Scientist: A glutamate on a helix of YxiS, from Bacillales, sits against the backbone of a nanobody's CDR2 loop. Numbering runs sequentially along each chain, without an antibody scheme.

The target is YxiS: MNERDEQVIKYYQEQEKEMILLFAQWCINHNLDPKAVYQEAYPMQPINTLLEEVLKDTIDANESDTINHELLLQVLQAFGNDDLAFVVAQYGKKTKK

The starting nanobody is: QVQLQESGGGLVQPGGSLRLSCAASGFSVKDYLLSWVRQAPGEGREWVSSILARSGATYYDDSVKGRFTIARDNVKNTLYLLMDSLKSDDTAVYYCTTLIRPPGGSRLRTVWGQGTQVTVSS

In silico complex, binder last:
């Protein structure tokens, strides 16, 4: 694998991690279990290892209330996570404002 | 210590333009999610725009899309909101905000600036 291929892979991994962090923190801020919400959108998939990594290393309880629902929806849609975006939309309807 | 300070608000005519600035200290703007949020009198806070830390990707509320541009200057450590085609509905106090993990801390916290007033009227 050449240096250019390694840089491209690292770039996508960083973007996916950032998206997962936003999702997980939004769930925590709304007293939702990120694993349960993720599994609701993807019931036939194995546990997302990046989600587990994010939850162990970077996410703590409930300090932030500023991750906006619409921001999260746009980010999830940009990454092609339309099923997750749909599930998030159902939970977030009464917290939007 | 982490601080945000907004500036650049003012009175402008409909159709006019403004540039808001948010000077950051105690952290680098390239490392964290940054957002603009606004609040009109008697209303709740309304998300306007965000720029992601790692990708630099930008996202906008539908009401401002195509008119507003969020940007950051990593050298000046400053977030901007370039506002064009302003309408009376854009009148609000504009806040910049970030979600940050303090050094040695295990949890994220939100930091807010004090806000800058934008008034759009004829």

What holds them together?

Colleague: That glutamate, target Glu18, hydrogen-bonds to the backbone of binder Ala53, Arg54 and Ser55. Binder Leu33, Trp47, Ser50 and Tyr59 gather around target Leu71, while CDR3 lies along an acidic target loop. All the structures and binding outcomes here are computed predictions, with no measurements behind them.

Scientist: What does D31Y do in CDR1?

Colleague: It is predicted to weaken binding greatly. Binder Asp31 has no steady target contact, and the mutant cannot be placed reliably, so the contacts offer no explanation. The starting design remains the incumbent, our best so far.

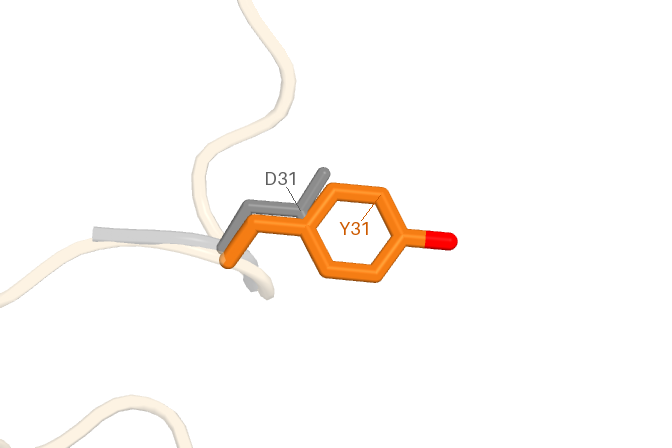
D31Y is laid onto the earlier pose, old side chain gray and new orange, with no target residue (otherwise blue) near enough to draw. These views use one predicted model apiece and draw its polar contacts as dashes; some don't hold up in repeat predictions, and the text doesn't count them.

Scientist: How about R54Y with Y59F in CDR2?

Colleague: The modelled interface improves, making this the incumbent. Binder Arg54 contacts target Glu18, whereas Tyr54 rests against Glu14. Binder Phe59 keeps the tyrosine's contacts with target Leu71, Gln74 and Val75 and adds Ala78. Dropping the hydroxyl plausibly suits that largely nonpolar patch, though neither mutation can be credited separately.

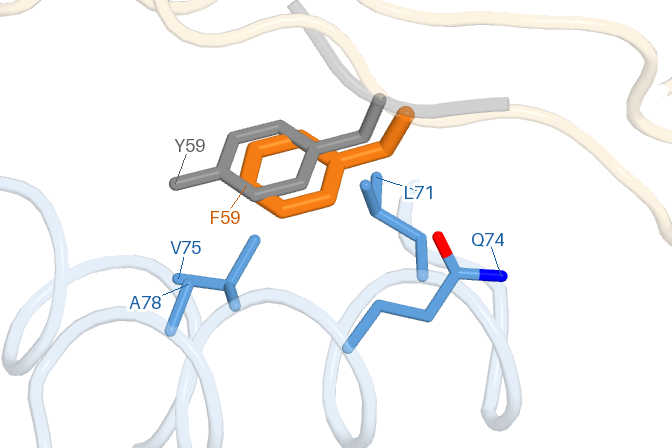
Y59F is shown with target Leu71, Gln74, Val75 and Ala78.

Scientist: And L52Y with the reversal Y54R?

Colleague: Predicted binding is weaker. Binder Tyr52 retains the leucine's packing against target Glu18, Val75 and Phe79, adding hydrogen bonds to the backbone of Gln15 and Met19. Binder position 54 switches from target Glu14 to Tyr11, and binder Ala53 loses its bond to target Glu18. The larger ring may unsettle CDR2, but the reversal could also be responsible.

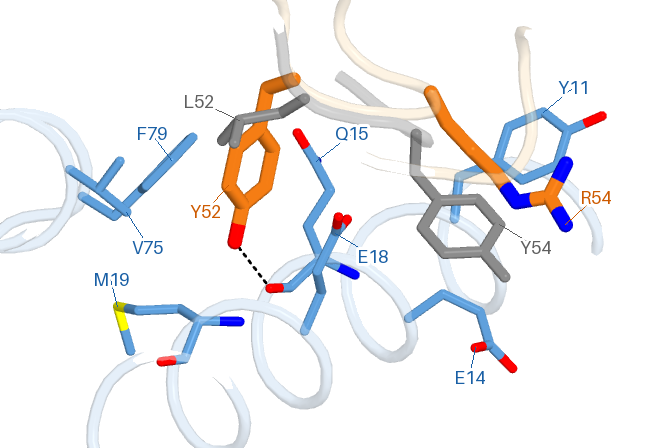
L52Y and Y54R appear among target Tyr11, Glu14, Gln15, Glu18, Met19, Val75 and Phe79.

Scientist: What about S50F in CDR2 with L108I in CDR3?

Colleague: The modelled interface deteriorates sharply. In the incumbent, binder Ser50 touches target Leu71, and binder Leu108 touches target Leu21. The mutant has no dependable placement, so crowding by the phenylalanine is only a guess.

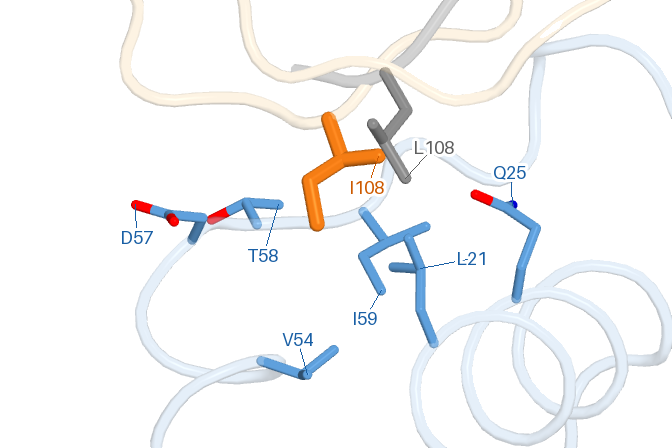
L108I is shown with target Leu21, Gln25, Val54, Asp57, Thr58 and Ile59.

Scientist: Suppose S50F comes with Y54M instead.

Colleague: That is predicted to impair binding severely. Binder Tyr54 gives up the ring that meets target Glu14, and again no reliable arrangement emerges. S50F is common to both mutants, suggesting little room beside target Leu71, although neither isolates it.

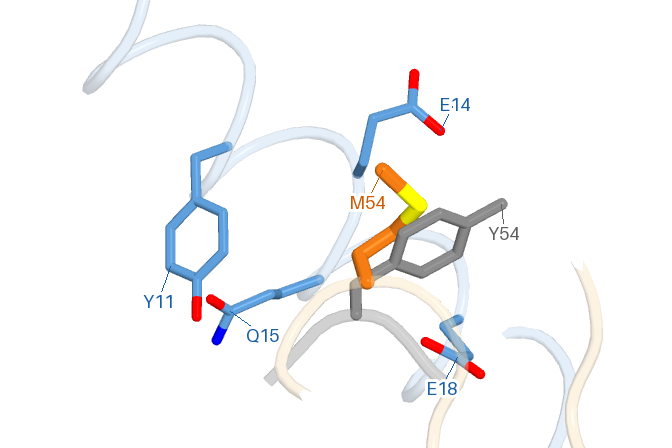
Y54M appears with target Tyr11, Glu14, Gln15 and Glu18.

Scientist: What happens with Y54D plus R101T in CDR3?

Colleague: Predicted binding is essentially unchanged, and the incumbent stays. Binder Asp54 replaces ring packing with a negative charge near target Glu14 and Glu18, while binder Thr101 loses the arginine's salt bridge to target Asp57. Binder Leu108 gains contact with target Gln25, but that hardly explains why such apparently costly changes are tolerated.

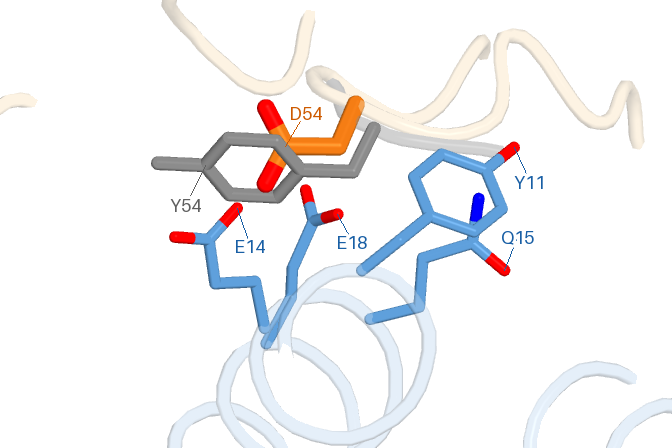
Y54D is shown beside target Tyr11, Glu14, Gln15 and Glu18.

Scientist: Further along CDR3, what do P102R and P103G do?

Colleague: Together they are predicted to strengthen binding, and both enter the incumbent. Neither position touches the target steadily, before or after. However, binder Leu108 gains a backbone-to-backbone hydrogen bond with target Asp57 and packing against Gln25, while binder Arg107 loses its salt bridge to target Asp60. Removing adjacent prolines may let the loop settle differently.

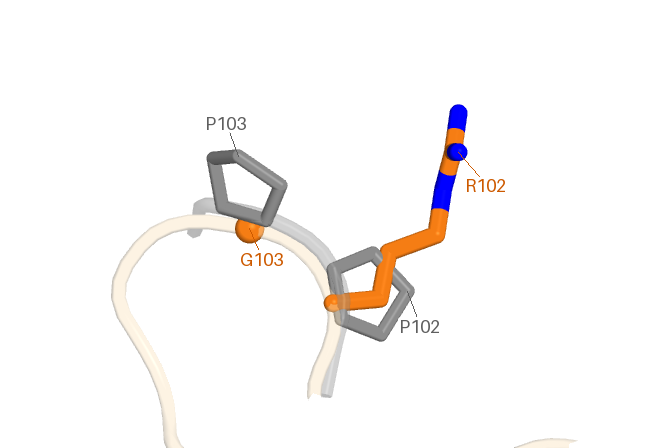
P102R and P103G are shown with no target residue close enough to draw.

Scientist: How does the combination of D31Y, A53G and R101K fare?

Colleague: It is computed to be unfavorable. Binder position 31 still lacks steady contact, Gly53 keeps the backbone bond to target Glu18, and binder Lys101 preserves the salt bridge to target Asp57. Yet the nanobody shifts, and its Leu108 and Trp112 lose hydrogen bonds to target Asp57 and Asp65, respectively. This mutant cannot tell us which mutation is responsible.

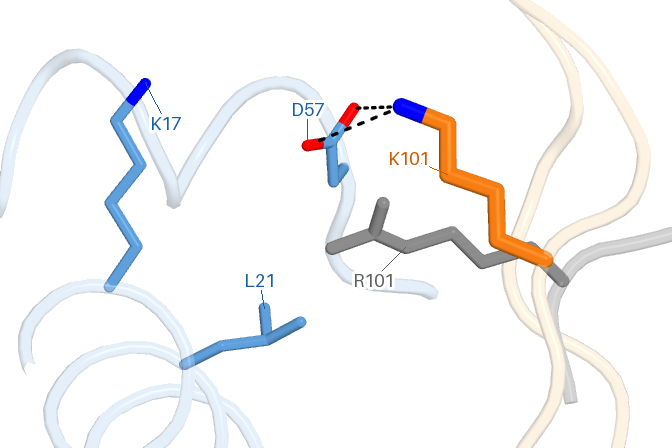
R101K appears with target Lys17, Leu21 and Asp57.

Scientist: And D31Y alone on this incumbent?

Colleague: Predicted binding is weaker. Neither side chain engages the target steadily, so the effect looks indirect. Despite some new contacts elsewhere, binder Leu52 loses its packing against target Val75, and binder Leu108 leaves target Gln25.

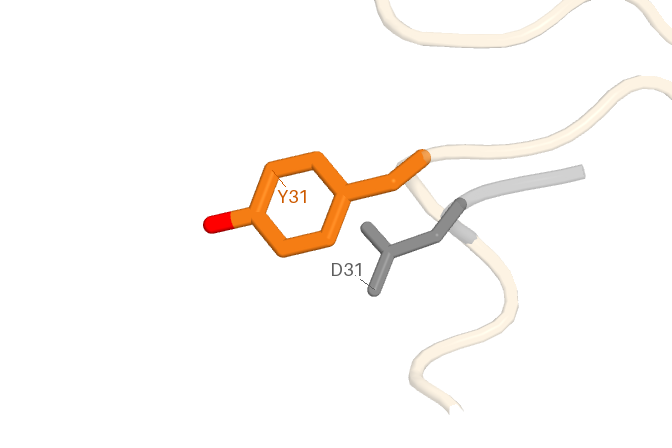
D31Y is shown with no target residue within drawing distance.

Scientist: What about the other two, A53G and R101K?

Colleague: The modelled interface deteriorates. The binder keeps both the backbone bond from position 53 to target Glu18 and the salt bridge from position 101 to target Asp57, so the contacts leave this unexplained.

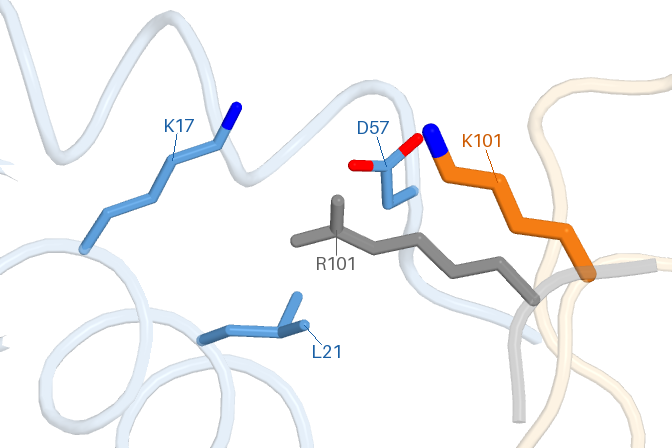
R101K is drawn beside target Lys17, Leu21 and Asp57.

Scientist: And A53G by itself?

Colleague: It is predicted to impair binding, so the incumbent stands. The bond to target Glu18 survives, but binder Leu108 and Trp112 lose their hydrogen bonds to target Asp57 and Asp65. Glycine allows more backbone freedom than alanine, and a looser CDR2 may alter how the whole nanobody sits.

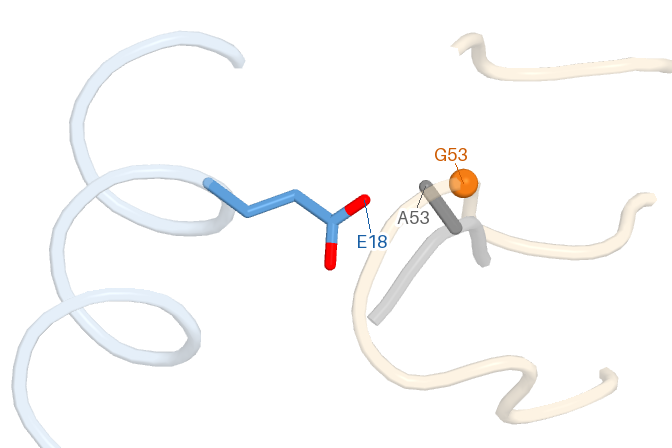
A53G is shown with target Glu18.

Scientist: What if K30E in CDR1 joins D31Y and R101K?

Colleague: Predicted binding is stronger, and all three carry forward. Binder positions 30 and 31 remain without steady contacts, while Lys101 keeps the salt bridge to target Asp57 and also packs against it. Binder Tyr32 gains contact with target Leu21, binder Leu33 with target Leu71, and the binder's Ser55 backbone bonds to target Glu18. CDR1 may be sitting differently. Since D31Y alone is computed to be unfavorable, its partners apparently offset or change its effect.

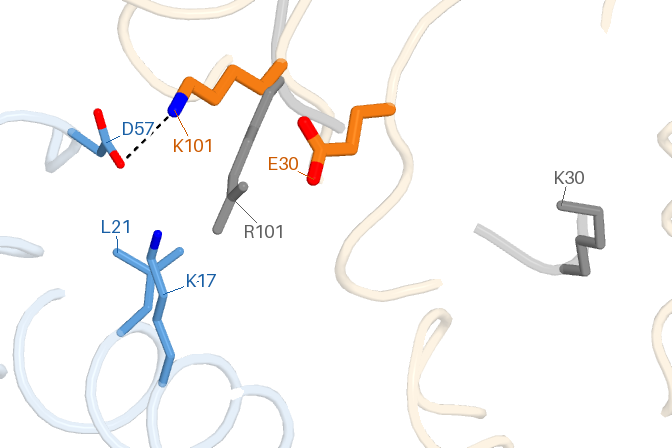
R101K and K30E appear with target Lys17, Leu21 and Asp57.

Scientist: How about A53G with I100P in CDR3?

Colleague: The pair is predicted to weaken binding. Binder Pro100 reaches target Ile59, whereas the isoleucine has no steady contact, and binder Gly53 still bonds to target Glu18. But the nanobody moves, and its Tyr32, Leu33 and Leu52 lose packing against target Leu21, Leu71 and Glu18, respectively.

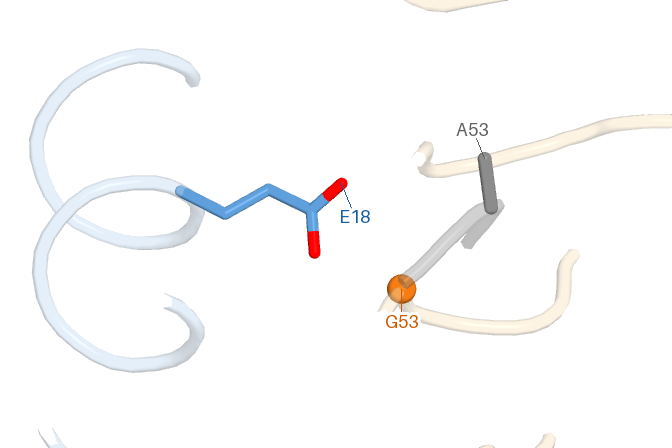
A53G is drawn next to target Glu18.

Scientist: And I100P alone?

Colleague: It is computed to be favorable and joins the incumbent. Binder Pro100 again meets target Ile59, and binder Tyr32 adds target Leu22. The backbone bond with target Asp57 passes from binder Leu108 to Arg102, although binder Lys101 loses its salt bridge. Proline may supply both a nonpolar contact and a useful bend. The comparison points to A53G as the previous mutant's liability.

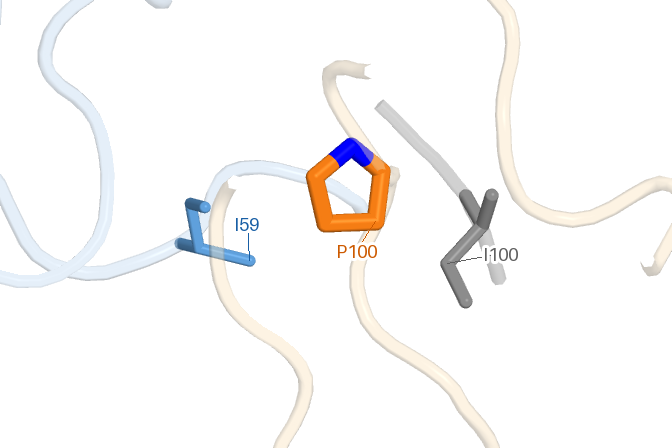
I100P is shown with target Ile59.

Scientist: What do F59H and L108K do?

Colleague: Predicted binding is far weaker. Binder His59 gains a hydrogen bond to target Gln74 but loses the phenylalanine's contact with Ala78. Binder position 108 only grazes the target with either side chain, and binder Tyr32 and Leu33 lose their packing against target leucines. A more polar ring may suit this patch poorly, though the lysine could contribute.

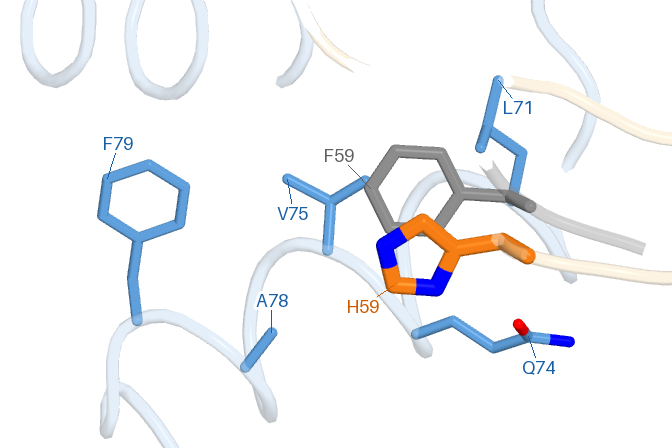
F59H appears with target Leu71, Gln74, Val75, Ala78 and Phe79.

Scientist: And Y54Q with S55E in CDR2?

Colleague: The modelled interface deteriorates greatly. In the incumbent, binder Tyr54 lies against target Tyr11, Glu14 and Gln15. Target Glu18 bonds to the backbone at both mutated positions and to binder Ser55's hydroxyl. The replacements touch only target Tyr11. Because an earlier mutant tolerates aspartate at 54, I suspect repulsion between binder Glu55 and target Glu18, but that effect is not isolated.

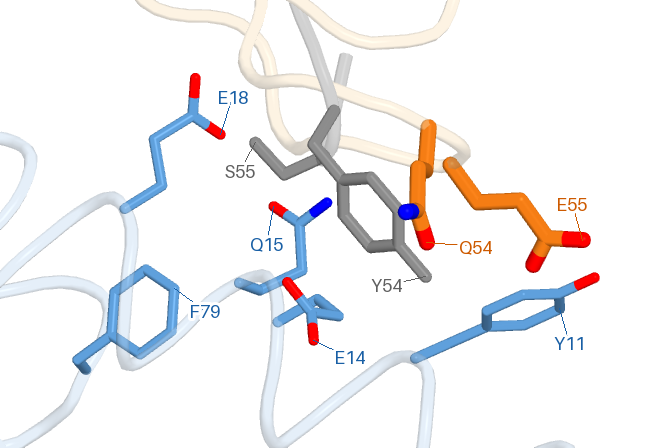
Y54Q and S55E are shown with target Tyr11, Glu14, Gln15, Glu18 and Phe79.

Scientist: Which design comes out best overall?

Colleague: The incumbent carrying K30E, D31Y, R54Y, Y59F, I100P, R101K, P102R and P103G. Its interface is modelled with confidence, and its predicted binding is far stronger than the starting design's.

Its sequence is: QVQLQESGGGLVQPGGSLRLSCAASGFSVEYYLLSWVRQAPGEGREWVSSILAYSGATFYDDSVKGRFTIARDNVKNTLYLLMDSLKSDDTAVYYCTTLPKRGGGSRLRTVWGQGTQVTVSS

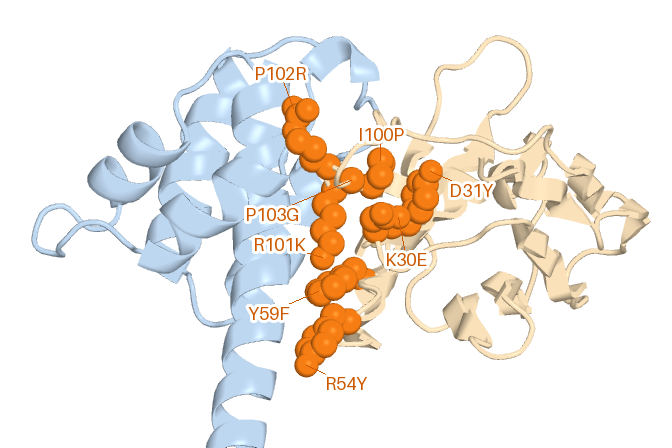
The final complex shows the target in pale blue and the binder in pale orange, with side chains that differ from the start as orange spheres.

Scientist: So what does this target want from a binder?

Colleague: The predictions favor a CDR2 that offers backbone hydrogen bonds to target Glu18, with alanine at binder position 53, tyrosine at 54 and a small hydroxyl side chain at 55. They favor nonpolar cover for the helices: binder Trp47, Leu33, Leu52 and Phe59 across target Leu71, Val75, Ala78 and Phe79, and binder Tyr32 against target Leu21 and Leu22. In CDR3, they favor proline at 100 against target Ile59, and arginine and glycine replacing the prolines at 102 and 103. Binder Arg102 and Arg107 then complement the acidic loop around target Asp60 and Glu63.

They argue most directly against glycine at binder position 53, and against D31Y alone. Bulk at 50 or 52, histidine at 59 and a negative charge at 55 also look worth avoiding, although those predictions come only from paired mutations.